Student: The target is a YlbF family regulator from Akkermansia: MNTPVLNDNLRAATEALCNLLAKEDKVVASKAKIGLFFQNPEATKLFEEVNAYGEELRNKHLAGMPPTEEEISKFDALRENVIKNDAARGFLEARQTIDELLNTINHYLGMSIDLGRAPTPEEIEEARQRAMSAQSSCSCGGQCDKENCDCDGKCDHDHKDGGCGCGNH

The starting minibinder is: SLFGLFNLVAAIFELRMNPFDDPDGDDKDGLGDPVDEFVDRAEASLAGGSPEAFARVKRLLKKMSPEKAQAVYRRSVERAREVLAQ

Folding the sequences together gives this model.
Amino acid sequence: MNTPVLNDNLRAATEALCNLLAKEDKVVASKAKIGLFFQNPEATKLFEEVNAYGEELRNKHLAGMPPTEEEISKFDALRENVIKNDAARGFLEARQTIDELLNTINHYLGMSIDLGRAPTPEEIEEARQRAMSAQSSCSCGGQCDKENCDCDGKCDHDHKDGGCGCGNH
Amino acid sequence: SLFGLFNLVAAIFELRMNPFDDPDGDDKDGLGDPVDEFVDRAEASLAGGSPEAFARVKRLLKKMSPEKAQAVYRRSVERAREVLAQ
Repeated sequence: MNTPVLNDNLRAATEALCNLLAKEDKVVASKAKIGLFFQNPEATKLFEEVNAYGEELRNKHLAGMPPTEEEISKFDALRENVIKNDAARGFLEARQTIDELLNTINHYLGMSIDLGRAPTPEEIEEARQRAMSAQSSCSCGGQCDKENCDCDGKCDHDHKDGGCGCGNH
Repeated sequence: SLFGLFNLVAAIFELRMNPFDDPDGDDKDGLGDPVDEFVDRAEASLAGGSPEAFARVKRLLKKMSPEKAQAVYRRSVERAREVLAQ
């Protein structure tokens, strides 16, 4: 017989949190943006165009062929078309909004385990600022915009999964 | 669920926005599945918003053929439209 992972009190608190989350204005607005995206043929086509061209560039990359400047420029133009379309941009905004909310809630949970109590809003904000600064400062040495930095251990400039070796997430 | 399909479409798009990432890891579970089965499994695993599931699905998508990845995208959009019509 399996024992529930959550005791009754923790389950009830979790359900209360989930009910509040579902009613959060940002979540309701994000769900509306998601629906508008899927029902908008122009927006889903723009994603498809970026997906297709990104795949072409990936296939060339895997074959050892770096992208030309013309290919990069065309890709940038396709990405810009996504941002100019209200429904496609709305999808991306919904992605960011929901991700930020879930990450914030998860951060409260993780800090609570460490502290033995719930963190204060000030403690959460300080921890977020430190995490964001640590990620940014790993990218560059002193001339910062982060793409021009040369940190010790020498940053690689566009690697998305922690390529400079300064930290992770 | 619609949220699972949303996350799958987001995973596809984020991967294609970063086409120069090298393949990472050897996770191949489900890679050979037909398009519909892949979408079903990916949607289910992504329905909870798990960052680990998101990363795992992205790794599978990185290894997927171009034709299959496009079919997965189109199927995901079709499924999302079906959910919204209900």

Tutor: All structures and outcomes here are computed predictions, with nothing measured in a lab.

Student: In which direction does M17H/D24R/R81I push binding? Binder M17 touches target R79, D24 has no steady contact, and R81 hydrogen-bonds to target T44 and the F38 backbone.

Tutor: Sharply downward, in the prediction. No reliable pose emerges. Isoleucine cannot make arginine's side-chain hydrogen bonds, which may contribute.

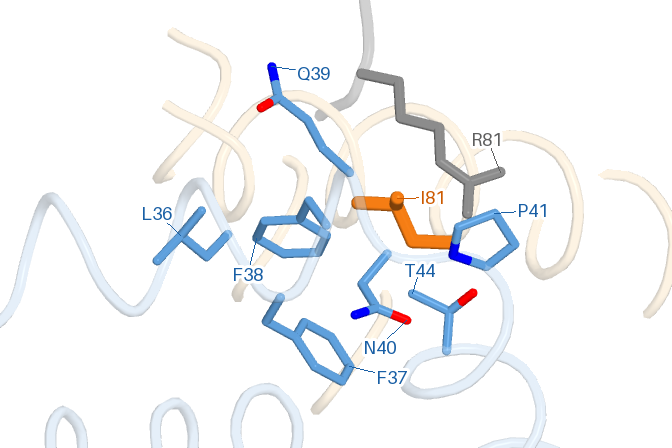
R81I overlaid on the earlier pose, with the old side chain gray, the new orange, and target residues including F38 and T44 blue. These views use one predicted model apiece and draw its polar contacts as dashes; a bond that most other predictions lack is treated as absent in the text.

Student: What happens with R16N/N18Q? R16 touches target N51 and salt-bridges to E55, while binder loop residue N18 has no steady partner.

Tutor: Predicted binding improves, making this the best design so far and our new base. N16 keeps target N51 and hydrogen-bonds to R58. A neutral amide may suit that positive neighbour better.

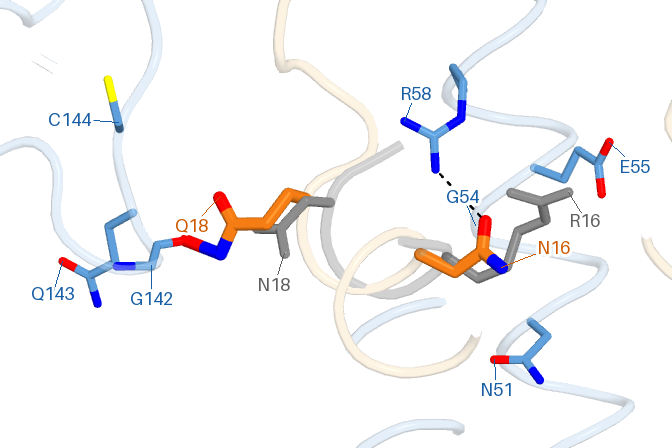
R16N/N18Q near target N51, E55 and R58.

Student: Can I order V77N/A80I without losing binding? Both helix 4 residues rest against target F38, and V77 also meets target T44.

Tutor: No, predicted binding drops steeply. Both replacements still touch F38, but N77 loses target T44. Polarity or extra bulk may fit poorly beside the aromatic ring.

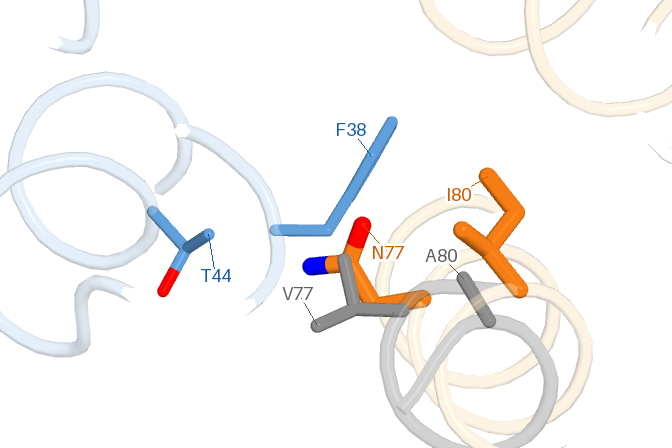
V77N/A80I beside target F38 and T44.

Student: Verdict on Y73S/V77S? Besides V77, this replaces Y73, which lies against target F47 and E48 and hydrogen-bonds to the T44 backbone.

Tutor: Strongly detrimental, as modelled. S73 only grazes target N51, and S77 keeps just target F38. Small polar serines probably leave this surface poorly covered.

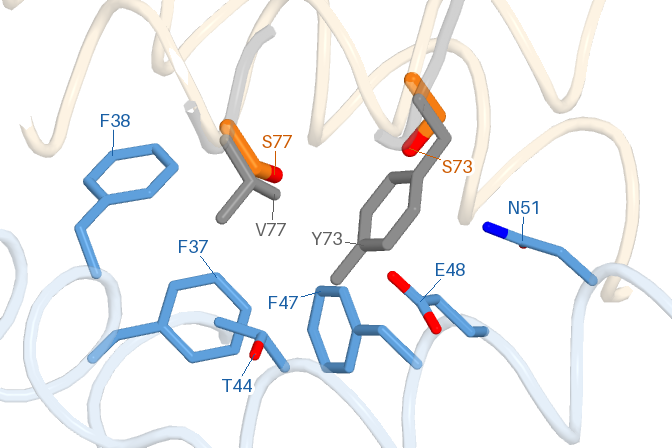
Y73S/V77S with target F38, T44, F47 and N51.

Student: Which way does F13L/A80E push binding? F13, in helix 1, contacts target F47, V50, V82 and L92; A80 touches target F38.

Tutor: Downward, by prediction. L13 keeps only target F47 and L92, and E80 sets a charge against target F38. Either could cost something.

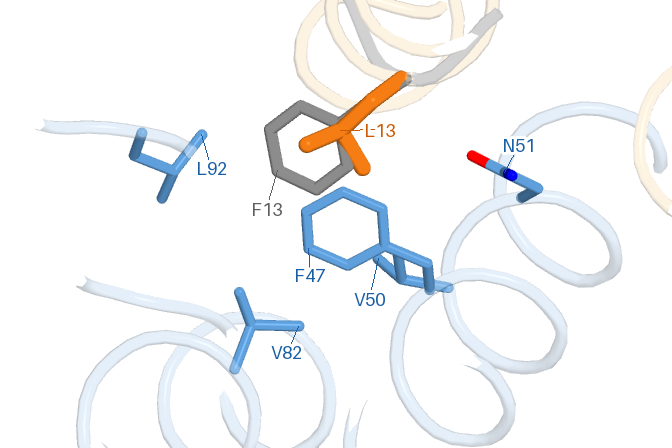
F13L among target F47, V50, V82 and L92.

Student: What happens if we go with A10L/P19V? A10 touches target F91 and R95, and loop residue P19 nestles among target G54, L57, R58 and F75.

Tutor: Modelled binding gets much weaker. Both replacements keep those partners, so their contacts don't explain it. Binder F6 and F13 lose some packing, perhaps reflecting a shifted fit.

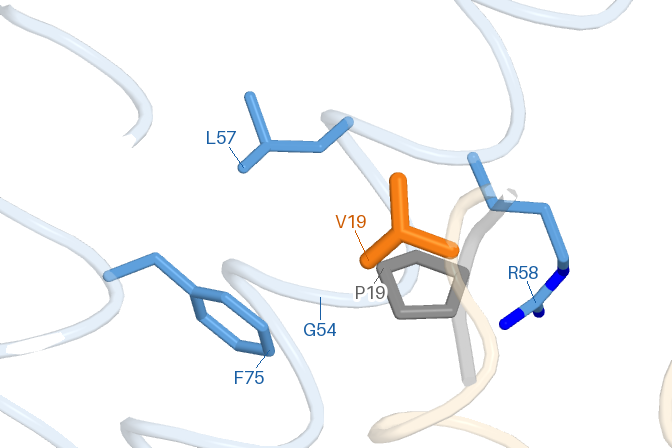
P19V beside target G54, L57, R58 and F75.

Student: Is Q18N/P19F safe to order? Q18 lacks a steady contact, and P19 occupies that same patch.

Tutor: Yes, binding is expected to hold about steady. F19 trades target G54 for P67, while binder F20 loses its packing on target L57, H61 and P67. Gains and losses may cancel, and we carry neither mutation forward.

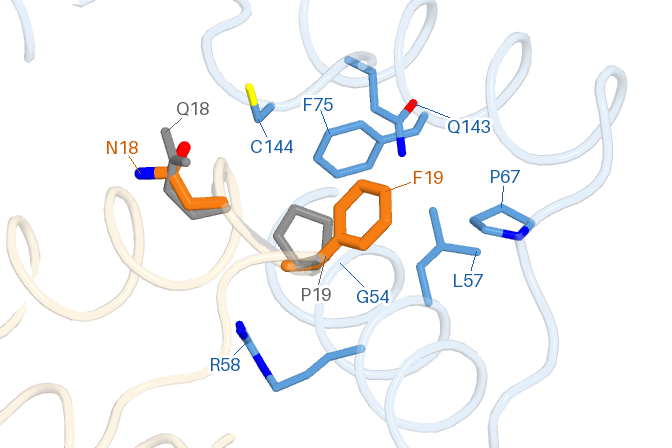
Q18N/P19F near target L57, P67, F75 and C144.

Student: Verdict on Q18N/Q70R? Q18 is unengaged, and Q70, in helix 4, only brushes target A52 and E55.

Tutor: Neutral in the prediction, so our base stays. R70 forms a salt bridge with target E55, and N18 has no steady partner. Surface ion pairs often add little because water competes.

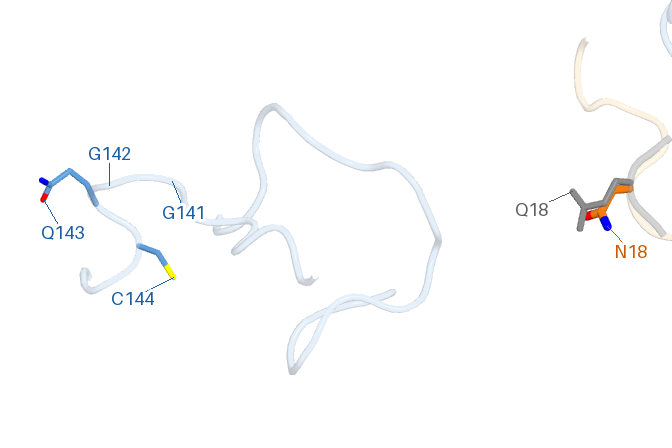
Q18N near target G141 through C144.

Student: In which direction does L5W/V77W move binding? L5 grazes target F38, while V77 sits against target F38 and T44.

Tutor: Far downward, as computed. W5 makes no steady contact. W77 adds target F37, but binder R81 loses its hydrogen bond to target T44, suggesting that the large ring disturbs its neighbours.

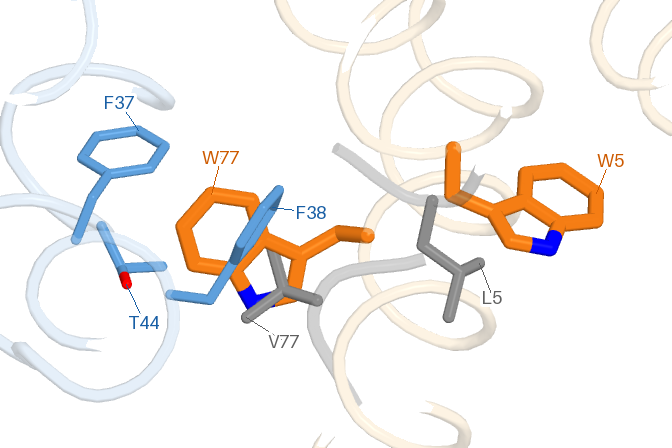
L5W/V77W with target F37, F38 and T44.

Student: What happens with F6Y/E14Q/F20L? F6 contacts target I34, F91, A94, R95 and I98, and E14 salt-bridges to target R95. F20 touches target L57, H61 and P67, with a backbone hydrogen bond to H61.

Tutor: Predicted binding weakens greatly. Y6 loses target A94 and I98, Q14 loses the salt bridge, and L20 loses target L57 and the hydrogen bond. A hydroxyl may suit that greasy patch poorly, but this step cannot separate the causes.

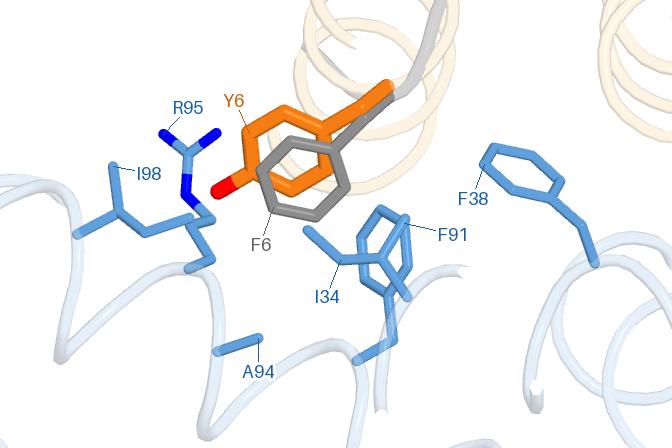
F6Y among target I34, F91, A94 and I98.

Student: Can I order A10W/P66N without worrying? A10 meets target F91 and R95; P66, in helix 4, meets target E55.

Tutor: Yes, predicted binding holds, though our base is unchanged. W10 adds target L92 and N66 hydrogen-bonds to target N59. Losing binder E14's salt bridge may offset those gains.

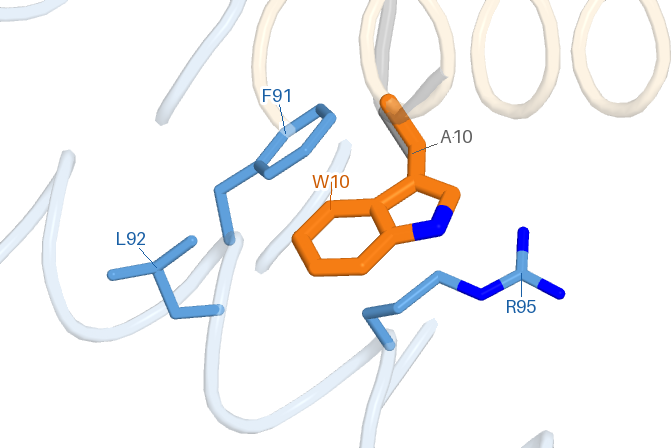
A10W beside target F91, L92 and R95.

Student: Verdict on A10T/N16Q/P19F? A10 touches target F91 and R95, N16 engages target N51 and R58, and P19 contacts target G54, L57, R58 and F75.

Tutor: Detrimental, by prediction. T10 keeps its partners and Q16 gains some, but F19 retains only target R58 and F75, and binder M17 loses packing. P19F was tolerated earlier, so the combination may matter.

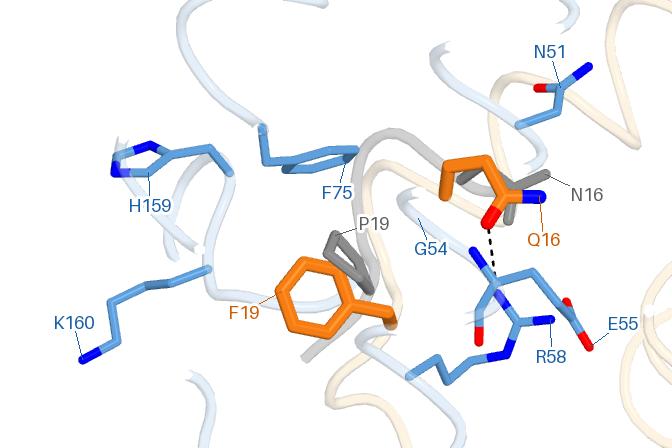
N16Q/P19F near target N51, E55, R58 and F75.

Student: Where does L8I/F54T push binding? L8 has no steady target contact, and F54, in helix 3, leans on target R95.

Tutor: Nowhere much in the prediction, so neither is kept. I8 stays unengaged and T54 only skims target R95, suggesting that this ring is dispensable.

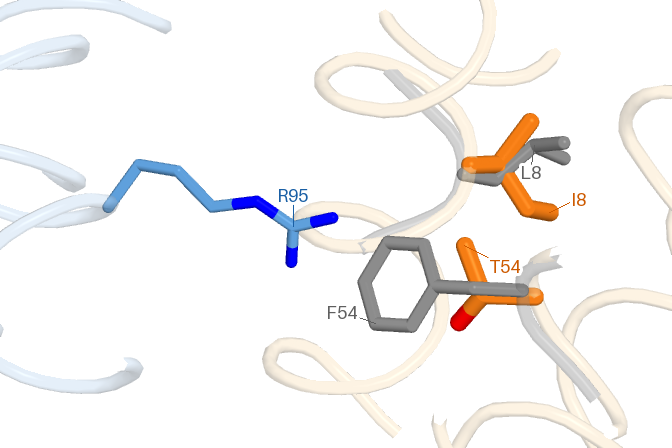
L8I/F54T with target R95.

Student: What happens with V9M/F13L? V9 touches target F37, F38, F47 and F91; F13 touches target F47, V50, V82 and L92.

Tutor: Computed binding gets much weaker. M9 loses target F37, and L13 keeps only target F47. Methionine may fit this aromatic cluster less neatly than compact valine, though its effect isn't isolated.

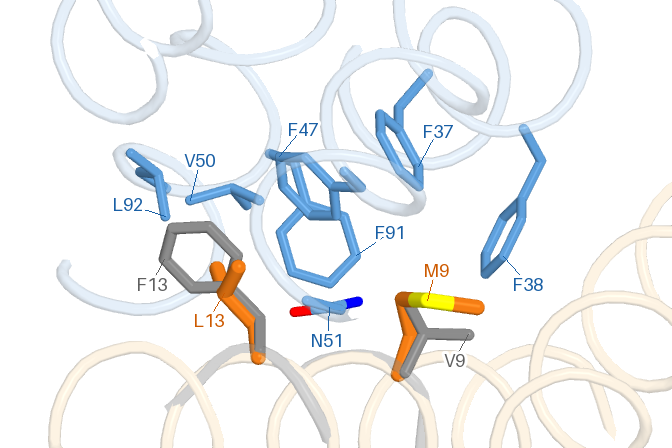
V9M/F13L among target F37, F38, F47 and F91.

Student: Can I order F13L/K62R without losing binding? F13 has those same four partners, and K62, in helix 3, just brushes target R58.

Tutor: Yes, binding is predicted to improve, and this becomes the best design so far. L13 touches target F47 and V50. R62 lies against target R58 despite their like charges, while R58 gains a salt bridge with binder D22 and a backbone hydrogen bond with binder P19. Those loop contacts may help, and F13L's effect may depend on what accompanies it.

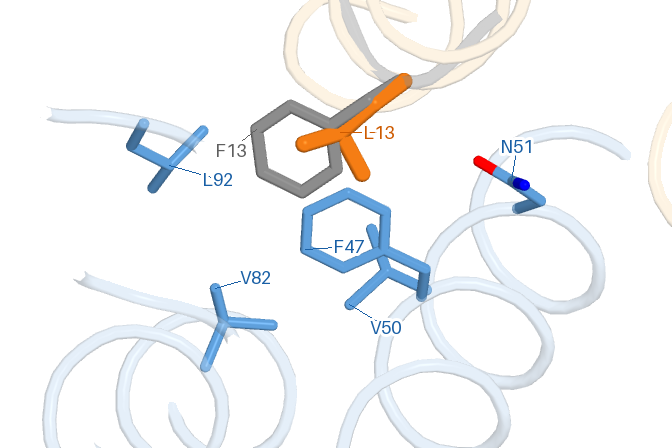
F13L with target F47, V50, V82 and L92.

Student: Verdict on L15V/Q18N/R62K from that base? L15 and Q18 lack steady contacts, and R62 sits against target R58.

Tutor: Beneficial, as predicted, so all three are kept. V15 and K62 only graze target R58, and N18 stays unengaged. Binder N16 regains its hydrogen bond to R58 as P19 and D22 lose their polar links to it, and binder F20 and D22 hydrogen-bond to target H61. These bonds and eased charge repulsion may explain the gain.

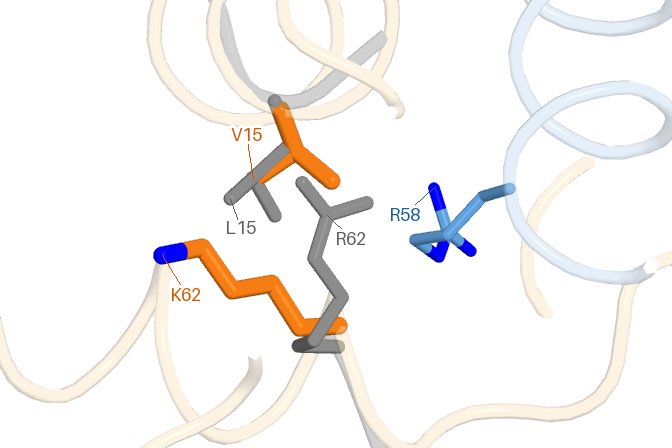
L15V/R62K beside target R58.

Student: Which design comes out best overall?

Tutor: That one, carrying F13L/L15V/R16N relative to the start, since positions 18 and 62 have reverted. It has a confidently modelled interface and is predicted to bind far better than the start: SLFGLFNLVAAILEVNMNPFDDPDGDDKDGLGDPVDEFVDRAEASLAGGSPEAFARVKRLLKKMSPEKAQAVYRRSVERAREVLAQ

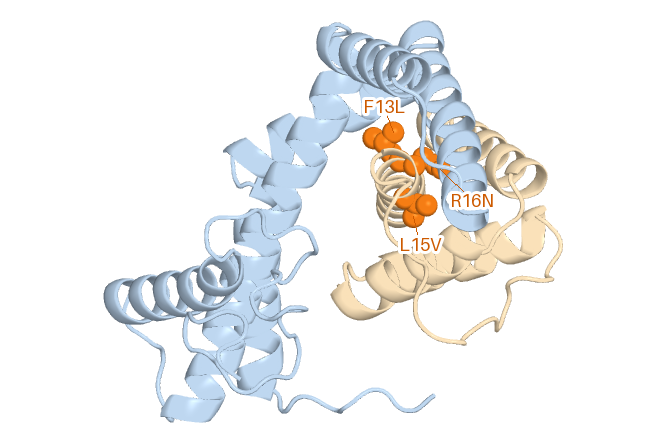
The final complex, with the target pale blue, the binder pale orange and the F13L/L15V/R16N side chains as orange spheres.

Student: So what does this target want from a binder?

Tutor: The predictions favor hydrophobic side chains on binder helix 1, with F6, V9 and leucine or phenylalanine at 13 covering the patch around target F47 and F91. On helix 4, they favor aromatic Y73, compact nonpolar V77 and A80, and hydrogen-bonding R81 around target F38 and T44. Near target R58 and H61, they favor the binder's neutral N16, packing from P19 and F20, and a hydrogen bond from D22.

Variants with polar or bulky residues at binder 77 or 80, serine at 73 or tyrosine at 6 fare poorly, and an added salt bridge at 70 brings no evident gain. Every step combines mutations, so these preferences for individual positions remain inferences.